The target was a bacterial VapC family toxin from a type II toxin-antitoxin system.

Target sequence: MIGLDTNVLVRYLVQDDPKQSQLASQLMSGFTSADPGYLSLIVLVETIWVLRRSYKLDPRDISRAILKLSSAEEILVESPEMVRRAARESAGGADFADALIVLSGRDSGCEYTATFDQRAAELDGMELLR

Starting minibinder sequence: MKEIKKKVEKIKKRFKKLQEQYPKAIKEDKGGNGRKLEIRLTQLYITLKVLEKKIKELEEKLQ

This is the structural model for those sequences.
Amino acid sequence: MIGLDTNVLVRYLVQDDPKQSQLASQLMSGFTSADPGYLSLIVLVETIWVLRRSYKLDPRDISRAILKLSSAEEILVESPEMVRRAARESAGGADFADALIVLSGRDSGCEYTATFDQRAAELDGMELLR
Amino acid sequence: MKEIKKKVEKIKKRFKKLQEQYPKAIKEDKGGNGRKLEIRLTQLYITLKVLEKKIKELEEKLQ
């Protein structure tokens, strides 16, 4: 099983480097349900950040892509149900990393997640610290 | 300015070629259950969104 780093995934999705995007495409085409590619939570968060900041994509388009990738049998994501739930929250307007923070906290038995960010506090499971 | 217009036209041509790959990819999925198709369509979707953003940015510089 082969893991993907952020740059490999970005080159695959964006197709903006003729050599590296071709190599990334070749790697992706070799994955199967029996021998999938692996995406960690760190890679997913970093990829979303790169697509937002460097490529200026709409967060909803990015979240939809992450949801579709995480649902493919040829791709294994770290904590797959948590990733899919976070991607759905993000498609509805929430920040993907914030959604992961809340969901991870709940899985560990947190009552809530404290935050100074008023927008983050709108997410169910986050509470504004005053 | 003339260089920006040429770049916009080159990117628009690539965008159109990639759009044509959507129906071609769907036709080529012969009972594969659509799984490899899903990854390929996701890549095409993101690539097209990136190109769309770049076209918009460059056209704004022309105004």

All structures and binding effects here were predicted by computation, not measured.

## Round 1: Glu38, Gln43, Lys49

The binder's mutations were glutamate 38 to glutamine, glutamine 43 to tyrosine and lysine 49 to tryptophan, all in helix 2. Glu38 and Lys49 had formed salt bridges with target Lys68 and Asp61, respectively, while Gln43 lay against target Tyr12, Leu13 and Gln15.

Predicted binding was far looser than the parent's. The variant could not be placed reliably; lost charge pairing and added bulk were both plausible causes.

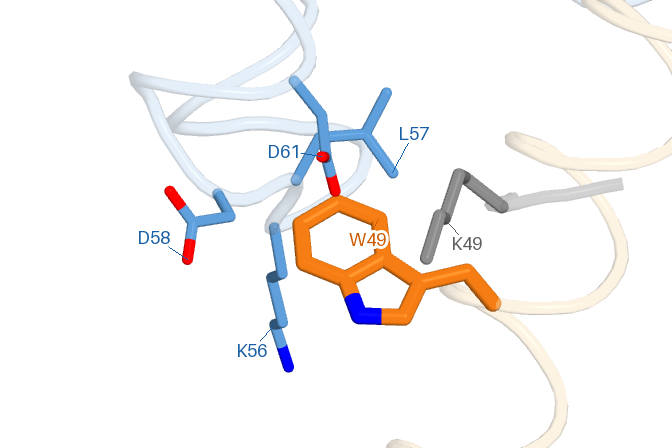
Lysine 49 to tryptophan, overlaid on the parent's pose near target Lys56, Leu57, Asp58 and Asp61, with the old side chain gray, the new orange and the target blue. Only one of the repeated predictions is pictured each time, with dashes for its possible hydrogen bonds; the discussion ignores those that don't recur across predictions.

## Round 2: Arg14, Lys36, Lys49

Next came arginine 14 to leucine, lysine 36 to glycine and lysine 49 to phenylalanine. Arg14, in helix 1, had hydrogen-bonded to the target's Gln15 backbone, loop residue Lys36 touched target Glu74, and Lys49 paired with target Asp61.

Per the model, these mutations probably impaired recognition severely. No dependable pose emerged. Removing three positive charges, two beside target acids, may have been too costly.

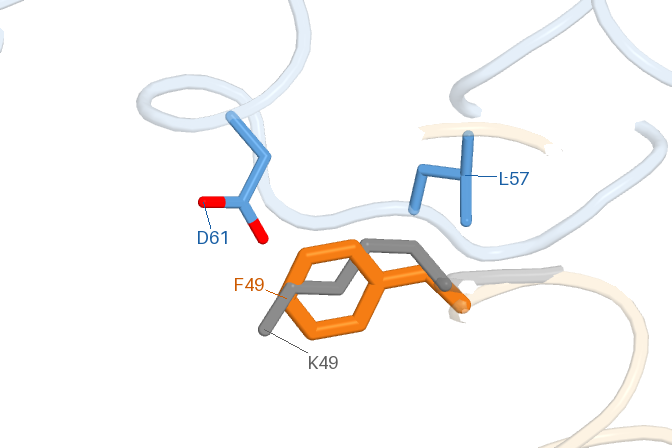
Lysine 49 to phenylalanine, with target Leu57 and Asp61.

## Round 3: Arg40, Lys53

This round changed arginine 40 to tyrosine and lysine 53 to arginine in helix 2. Arg40 had grazed target Tyr12, and Lys53 rested against target Lys56.

The pair was predicted to be strongly affinity-reducing. Both contacts survived, and binder Ile39 even reached target Glu74, so the contacts did not explain the loss.

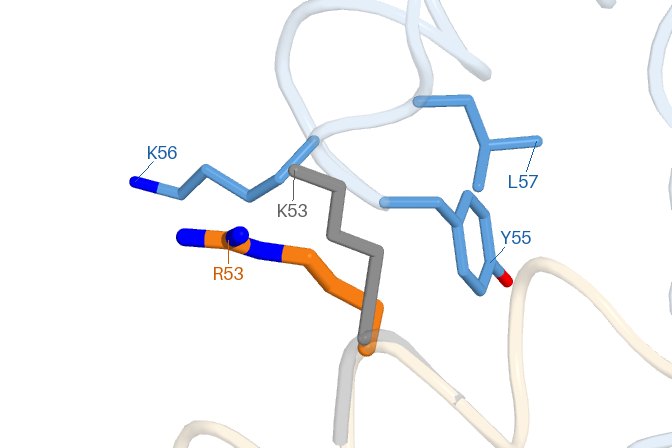
Lysine 53 to arginine, with target Tyr55, Lys56 and Leu57.

## Round 4: Gln43, Lys53

Glutamine 43 to glycine removed the side chain lying on target Tyr12, Leu13 and Gln15, while lysine 53 to asparagine shortened the one beside target Lys56.

With both in place, the binder was expected to fall far short of the parent. Asn53 hydrogen-bonded to the backbone of target Tyr55 and Lys56, but Gly43 scarcely reached the target, and binder Lys49 lost its salt bridge. Glycine may have cost both packing and helix stability.

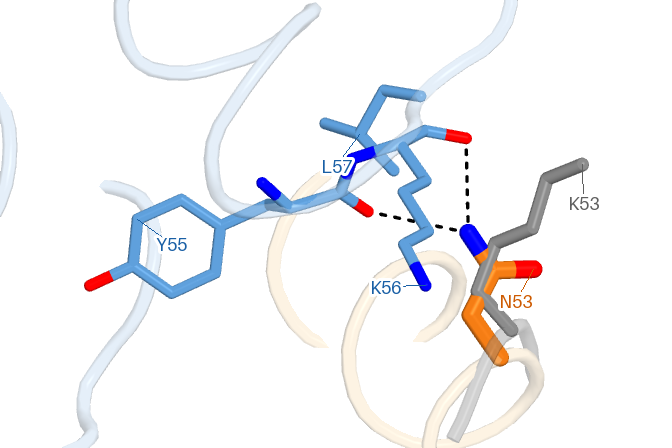
Lysine 53 to asparagine, with target Tyr55, Lys56 and Leu57.

## Round 5: Arg40, Val50, Lys53

The mutations were arginine 40 to methionine, valine 50 to isoleucine and lysine 53 to glutamine. Val50 had nestled against target Val14, Tyr55 and Leu57; the other two bordered target Tyr12 and Lys56.

The modelled binder was likely much looser than the parent. The new residues kept those neighbours, but binder Arg14 lost its hydrogen bond, Glu38 its salt bridge and Thr42 its contact with target Leu69, suggesting a shift in seating.

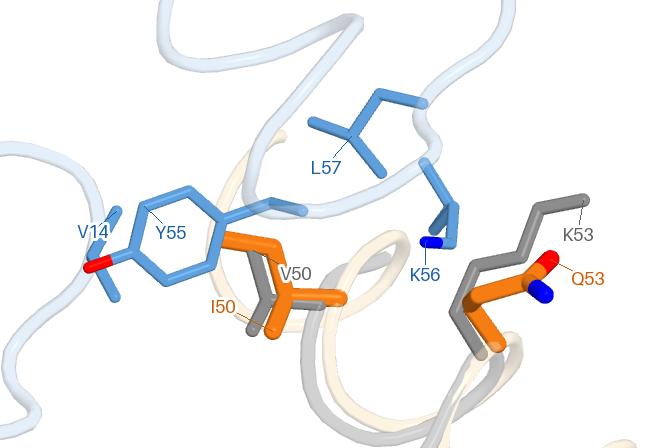
Valine 50 to isoleucine and lysine 53 to glutamine, with target Val14, Tyr55, Lys56 and Leu57.

## Round 6: Lys36, Lys53

Lysine 36 to glutamine and lysine 53 to valine replaced the binder residues resting on target Glu74 and Lys56, respectively.

Per the model, the pair probably enhanced recognition, and this variant replaced the starting design as parent. Gln36 hydrogen-bonded to the backbone of target Met28, Ser29 and Phe31, and its own backbone bonded to target Glu74. Val53 only brushed the target, and binder Arg35 lost its salt bridge to target Glu73. The amide may have anchored the loop, while valine removed a like charge beside target Lys56, but their contributions were not separated.

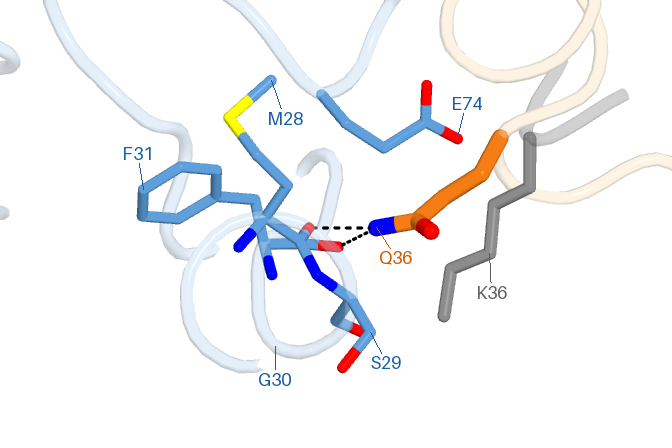
Lysine 36 to glutamine, with target Met28, Ser29, Gly30, Phe31 and Glu74.

## Round 7: Gln43, Thr47, Lys49

This round combined glutamine 43 to leucine, threonine 47 to alanine and lysine 49 to arginine. Gln43 had covered target Tyr12, Leu13 and Gln15, Thr47 hydrogen-bonded to the target's Leu13 backbone, and Lys49 met target Leu57 and Asp61.

The set was computed to be strongly affinity-reducing, and no trustworthy pose resulted. Stripping polar groups from successive helical turns may have left target backbone without partners.

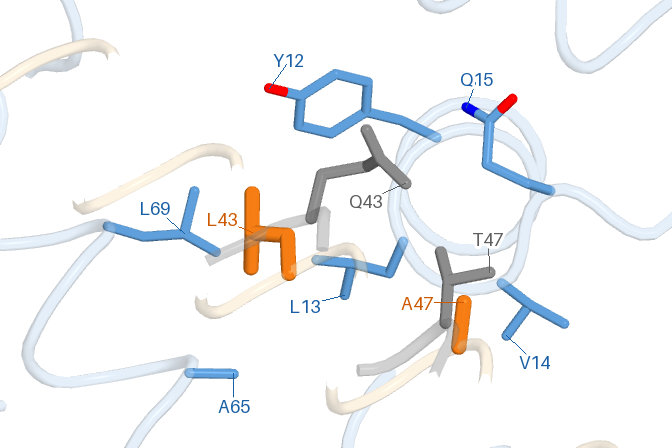
Glutamine 43 to leucine and threonine 47 to alanine, with target Tyr12 through Gln15, Ala65 and Leu69.

## Round 8: Phe15, Glu28

Phenylalanine 15 to lysine and glutamate 28 to leucine altered binder helix 1 positions that lacked lasting target contacts.

With these in place, the binder was predicted to roughly match the parent, which was retained. Neither new residue engaged the target, probably explaining the indifference.

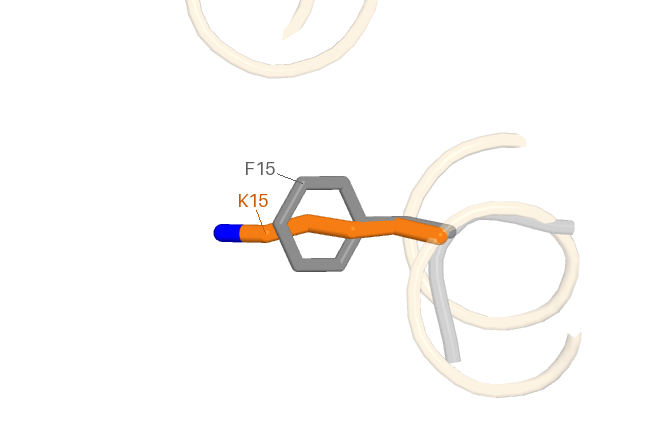
Phenylalanine 15 to lysine, with no target residue near enough to draw.

## Round 9: Asp29, Glu38, Lys54

The mutations were aspartate 29 to glycine in helix 1, and glutamate 38 to asparagine and lysine 54 to arginine in helix 2. Only Glu38 had consistently touched the target, at Ala72; this parent already lacked its salt bridge.

Predicted binding was tighter, and all three mutations entered the new parent. Asn38 lay against target Lys68 and Ala72, while the other two remained unengaged. The shorter, neutral amide may have fitted better, though indirect effects of its companions could not be excluded.

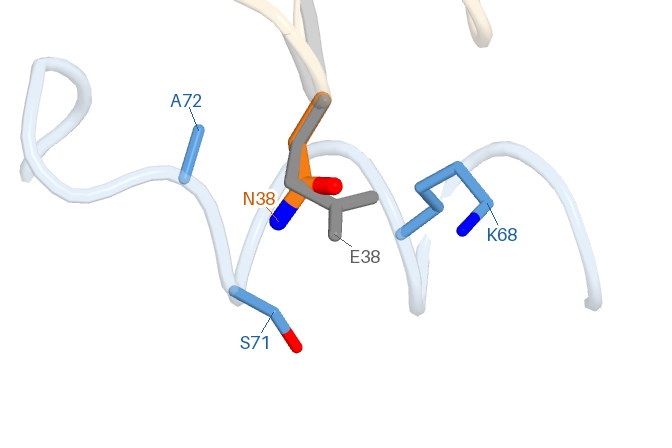
Glutamate 38 to asparagine, with target Lys68, Ser71 and Ala72.

## Round 10: Thr47, Lys49

Threonine 47 to isoleucine and lysine 49 to alanine changed the binder's partners for the target's Leu13 backbone and Asp61.

Per the model, recognition was probably greatly impaired. Ile47 touched target Val14 and Gln15 without the old hydrogen bonds, and Ala49 reached only target Leu57. Binder Arg14 and Ile39 also lost hydrogen bonds, although Gln43 gained one. Nonpolar contact apparently could not replace the polar pairings.

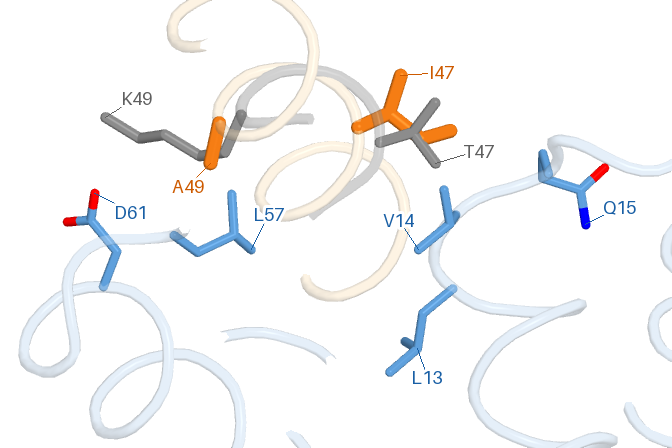
Threonine 47 to isoleucine and lysine 49 to alanine, with target Leu13, Val14, Gln15, Leu57 and Asp61.

## Round 11: Thr42, Thr47

Here threonine 42 to alanine accompanied threonine 47 to isoleucine. Thr42 had sat on target Ala65, and Thr47 bonded to target Leu13.

The pair was predicted to be affinity-reducing. Ala42 met target Lys68 and Leu69, while Ile47 again lacked the bonds to target Leu13. Losing the hydroxyl at 47 was a plausible cause, despite new hydrogen bonds from binder Asn38 and Gln43.

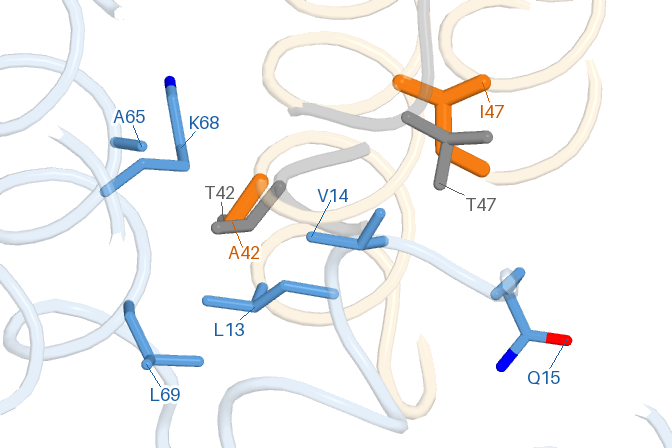
Threonine 42 to alanine and threonine 47 to isoleucine, with target Leu13 through Gln15, Ala65, Lys68 and Leu69.

## Round 12: Lys6, Lys49, Leu51

Next were lysine 6 to arginine, lysine 49 to alanine and leucine 51 to serine. Of these binder residues, only Lys49 had engaged the target, at Leu57 and Asp61.

With these in place, the binder was expected to underperform the parent. Ala49 kept target Leu57 but lost Asp61. That implicated the salt bridge, although serine at 51 might also have weakened the binder's fold.

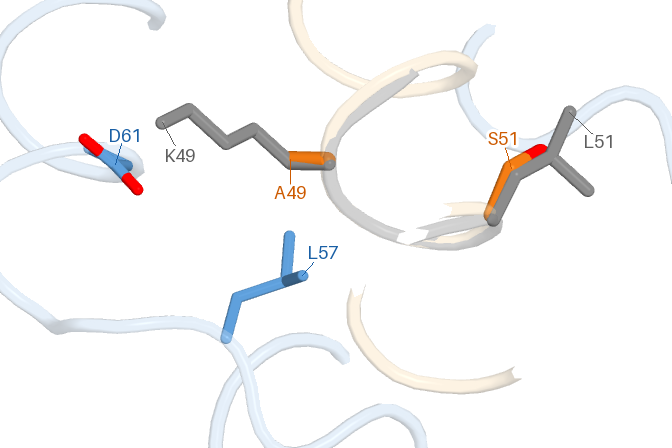
Lysine 49 to alanine and leucine 51 to serine, with target Leu57 and Asp61.

## Round 13: Arg35, Ile46

Arginine 35 to leucine changed a loop residue skimming target Thr32 and Glu74. Isoleucine 46 to tyrosine changed a helix 2 residue seated among target Leu13, Leu51, Leu57 and Ala65.

Computed binding was far looser than the parent's, with no reliable placement. That aliphatic patch probably could not accommodate a large ring with a polar tip, though the loop mutation may have contributed.

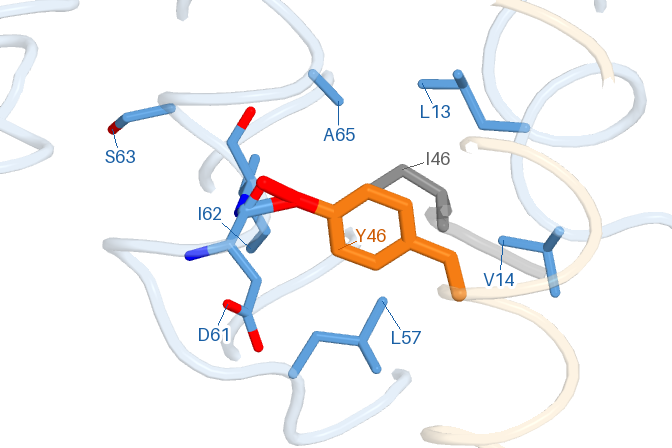
Isoleucine 46 to tyrosine, with target residues including Leu13, Leu57, Asp61 and Ala65.

## Round 14: Leu37, Thr42

This round paired leucine 37 to alanine with threonine 42 to alanine in helix 2. Leu37 had no persistent target partner, and Thr42 touched target Ala65.

Per the model, recognition probably remained intact, and the parent was kept. Ala42 contacted target Ala65, Lys68 and Leu69, suggesting that a small side chain sufficed and that round 11's loss came mainly from position 47.

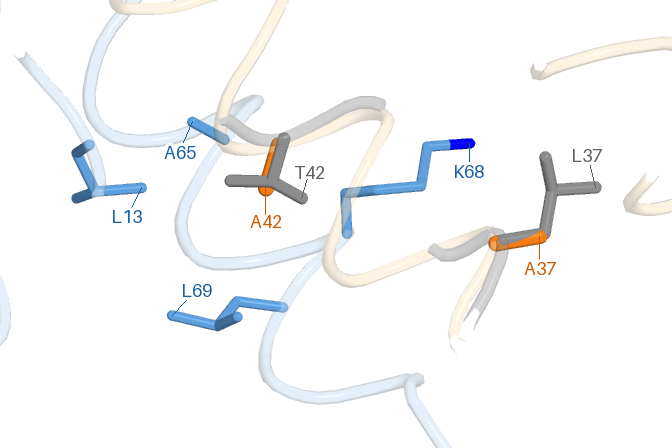
Threonine 42 to alanine and leucine 37 to alanine, with target Leu13, Ala65, Lys68 and Leu69.

## Round 15: Ile39, Thr47, Lys49

Isoleucine 39 to leucine joined threonine 47 to isoleucine and lysine 49 to alanine. Ile39 had lain among target Tyr12, Met28, Ala72 and Ile75, its backbone hydrogen-bonded to that tyrosine; the others held target Leu13 and Asp61.

The trio was predicted to be affinity-reducing. Leu39 lost target Tyr12, and the polar links at 47 and 49 again vanished. The drop was milder than in round 10, so leucine itself was probably not the problem.

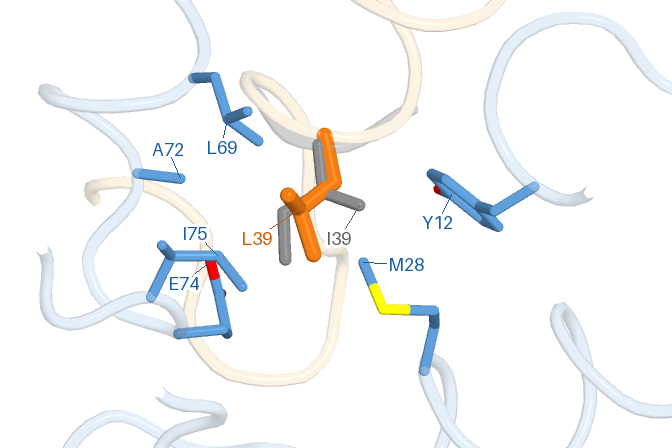
Isoleucine 39 to leucine, with target Tyr12, Met28, Leu69, Ala72, Glu74 and Ile75.

## Round 16: Arg35, Gln36, Lys49

The mutations were arginine 35 to threonine, glutamine 36 to isoleucine and lysine 49 to leucine. Arg35 had only skimmed the target, Gln36 bonded to target Met28, Phe31 and Glu74, and Lys49 paired with target Asp61.

With these in place, the binder was predicted to underperform the parent. Both loop residues disengaged, and Leu49 touched target Leu57 and Asp61 without a salt bridge. Either loss could have accounted for the decline.

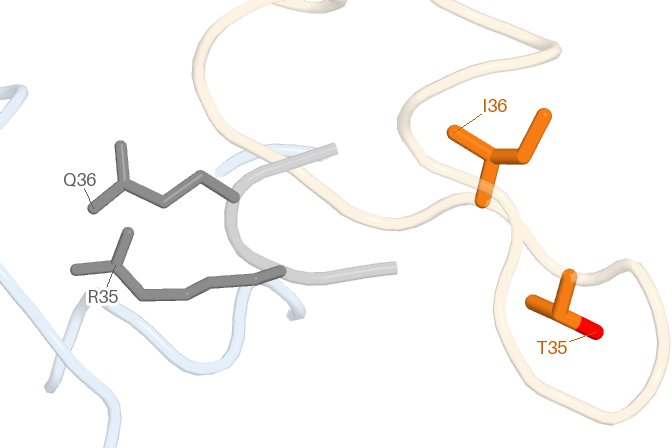
Glutamine 36 to isoleucine and arginine 35 to threonine, with the parent overlaid on the new pose and no target residue near enough to draw.

## What the predictions favored

The best design came from round 9, with a confidently modelled interface and better predicted binding than the start. It carried Gln36 and Val53 from round 6, plus Gly29, Asn38 and Arg54.

Final sequence: MKEIKKKVEKIKKRFKKLQEQYPKAIKEGKGGNGRQLNIRLTQLYITLKVLEVRIKELEEKLQ

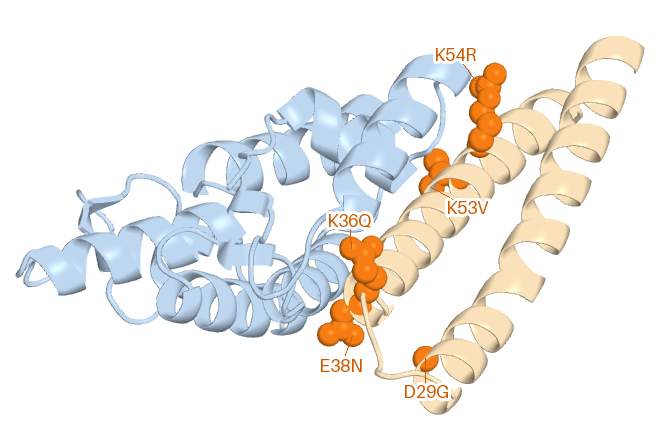
The final complex, with the target pale blue, the binder pale orange and side chains differing from the start as orange spheres.

Because mutations always came in groups, individual preferences remained inferences. The predictions favored a helix presenting aliphatic side chains at binder positions 39, 46 and 50, with Ile46 against the target's cluster of leucines. Polar binder residues surrounded this strip: Gln36, Thr47 and Arg14 bonded to target backbone, Gln43 lay along target Tyr12, Leu13 and Gln15, and Tyr45 and Lys49 held target Asp61. Compact, neutral residues appeared to suit binder positions 38, 42 and 53.

The designs to avoid, by these predictions, were those that put a bulky ring at 46, replaced Gln43, or traded the polar groups at 36, 47 or 49 for nonpolar side chains.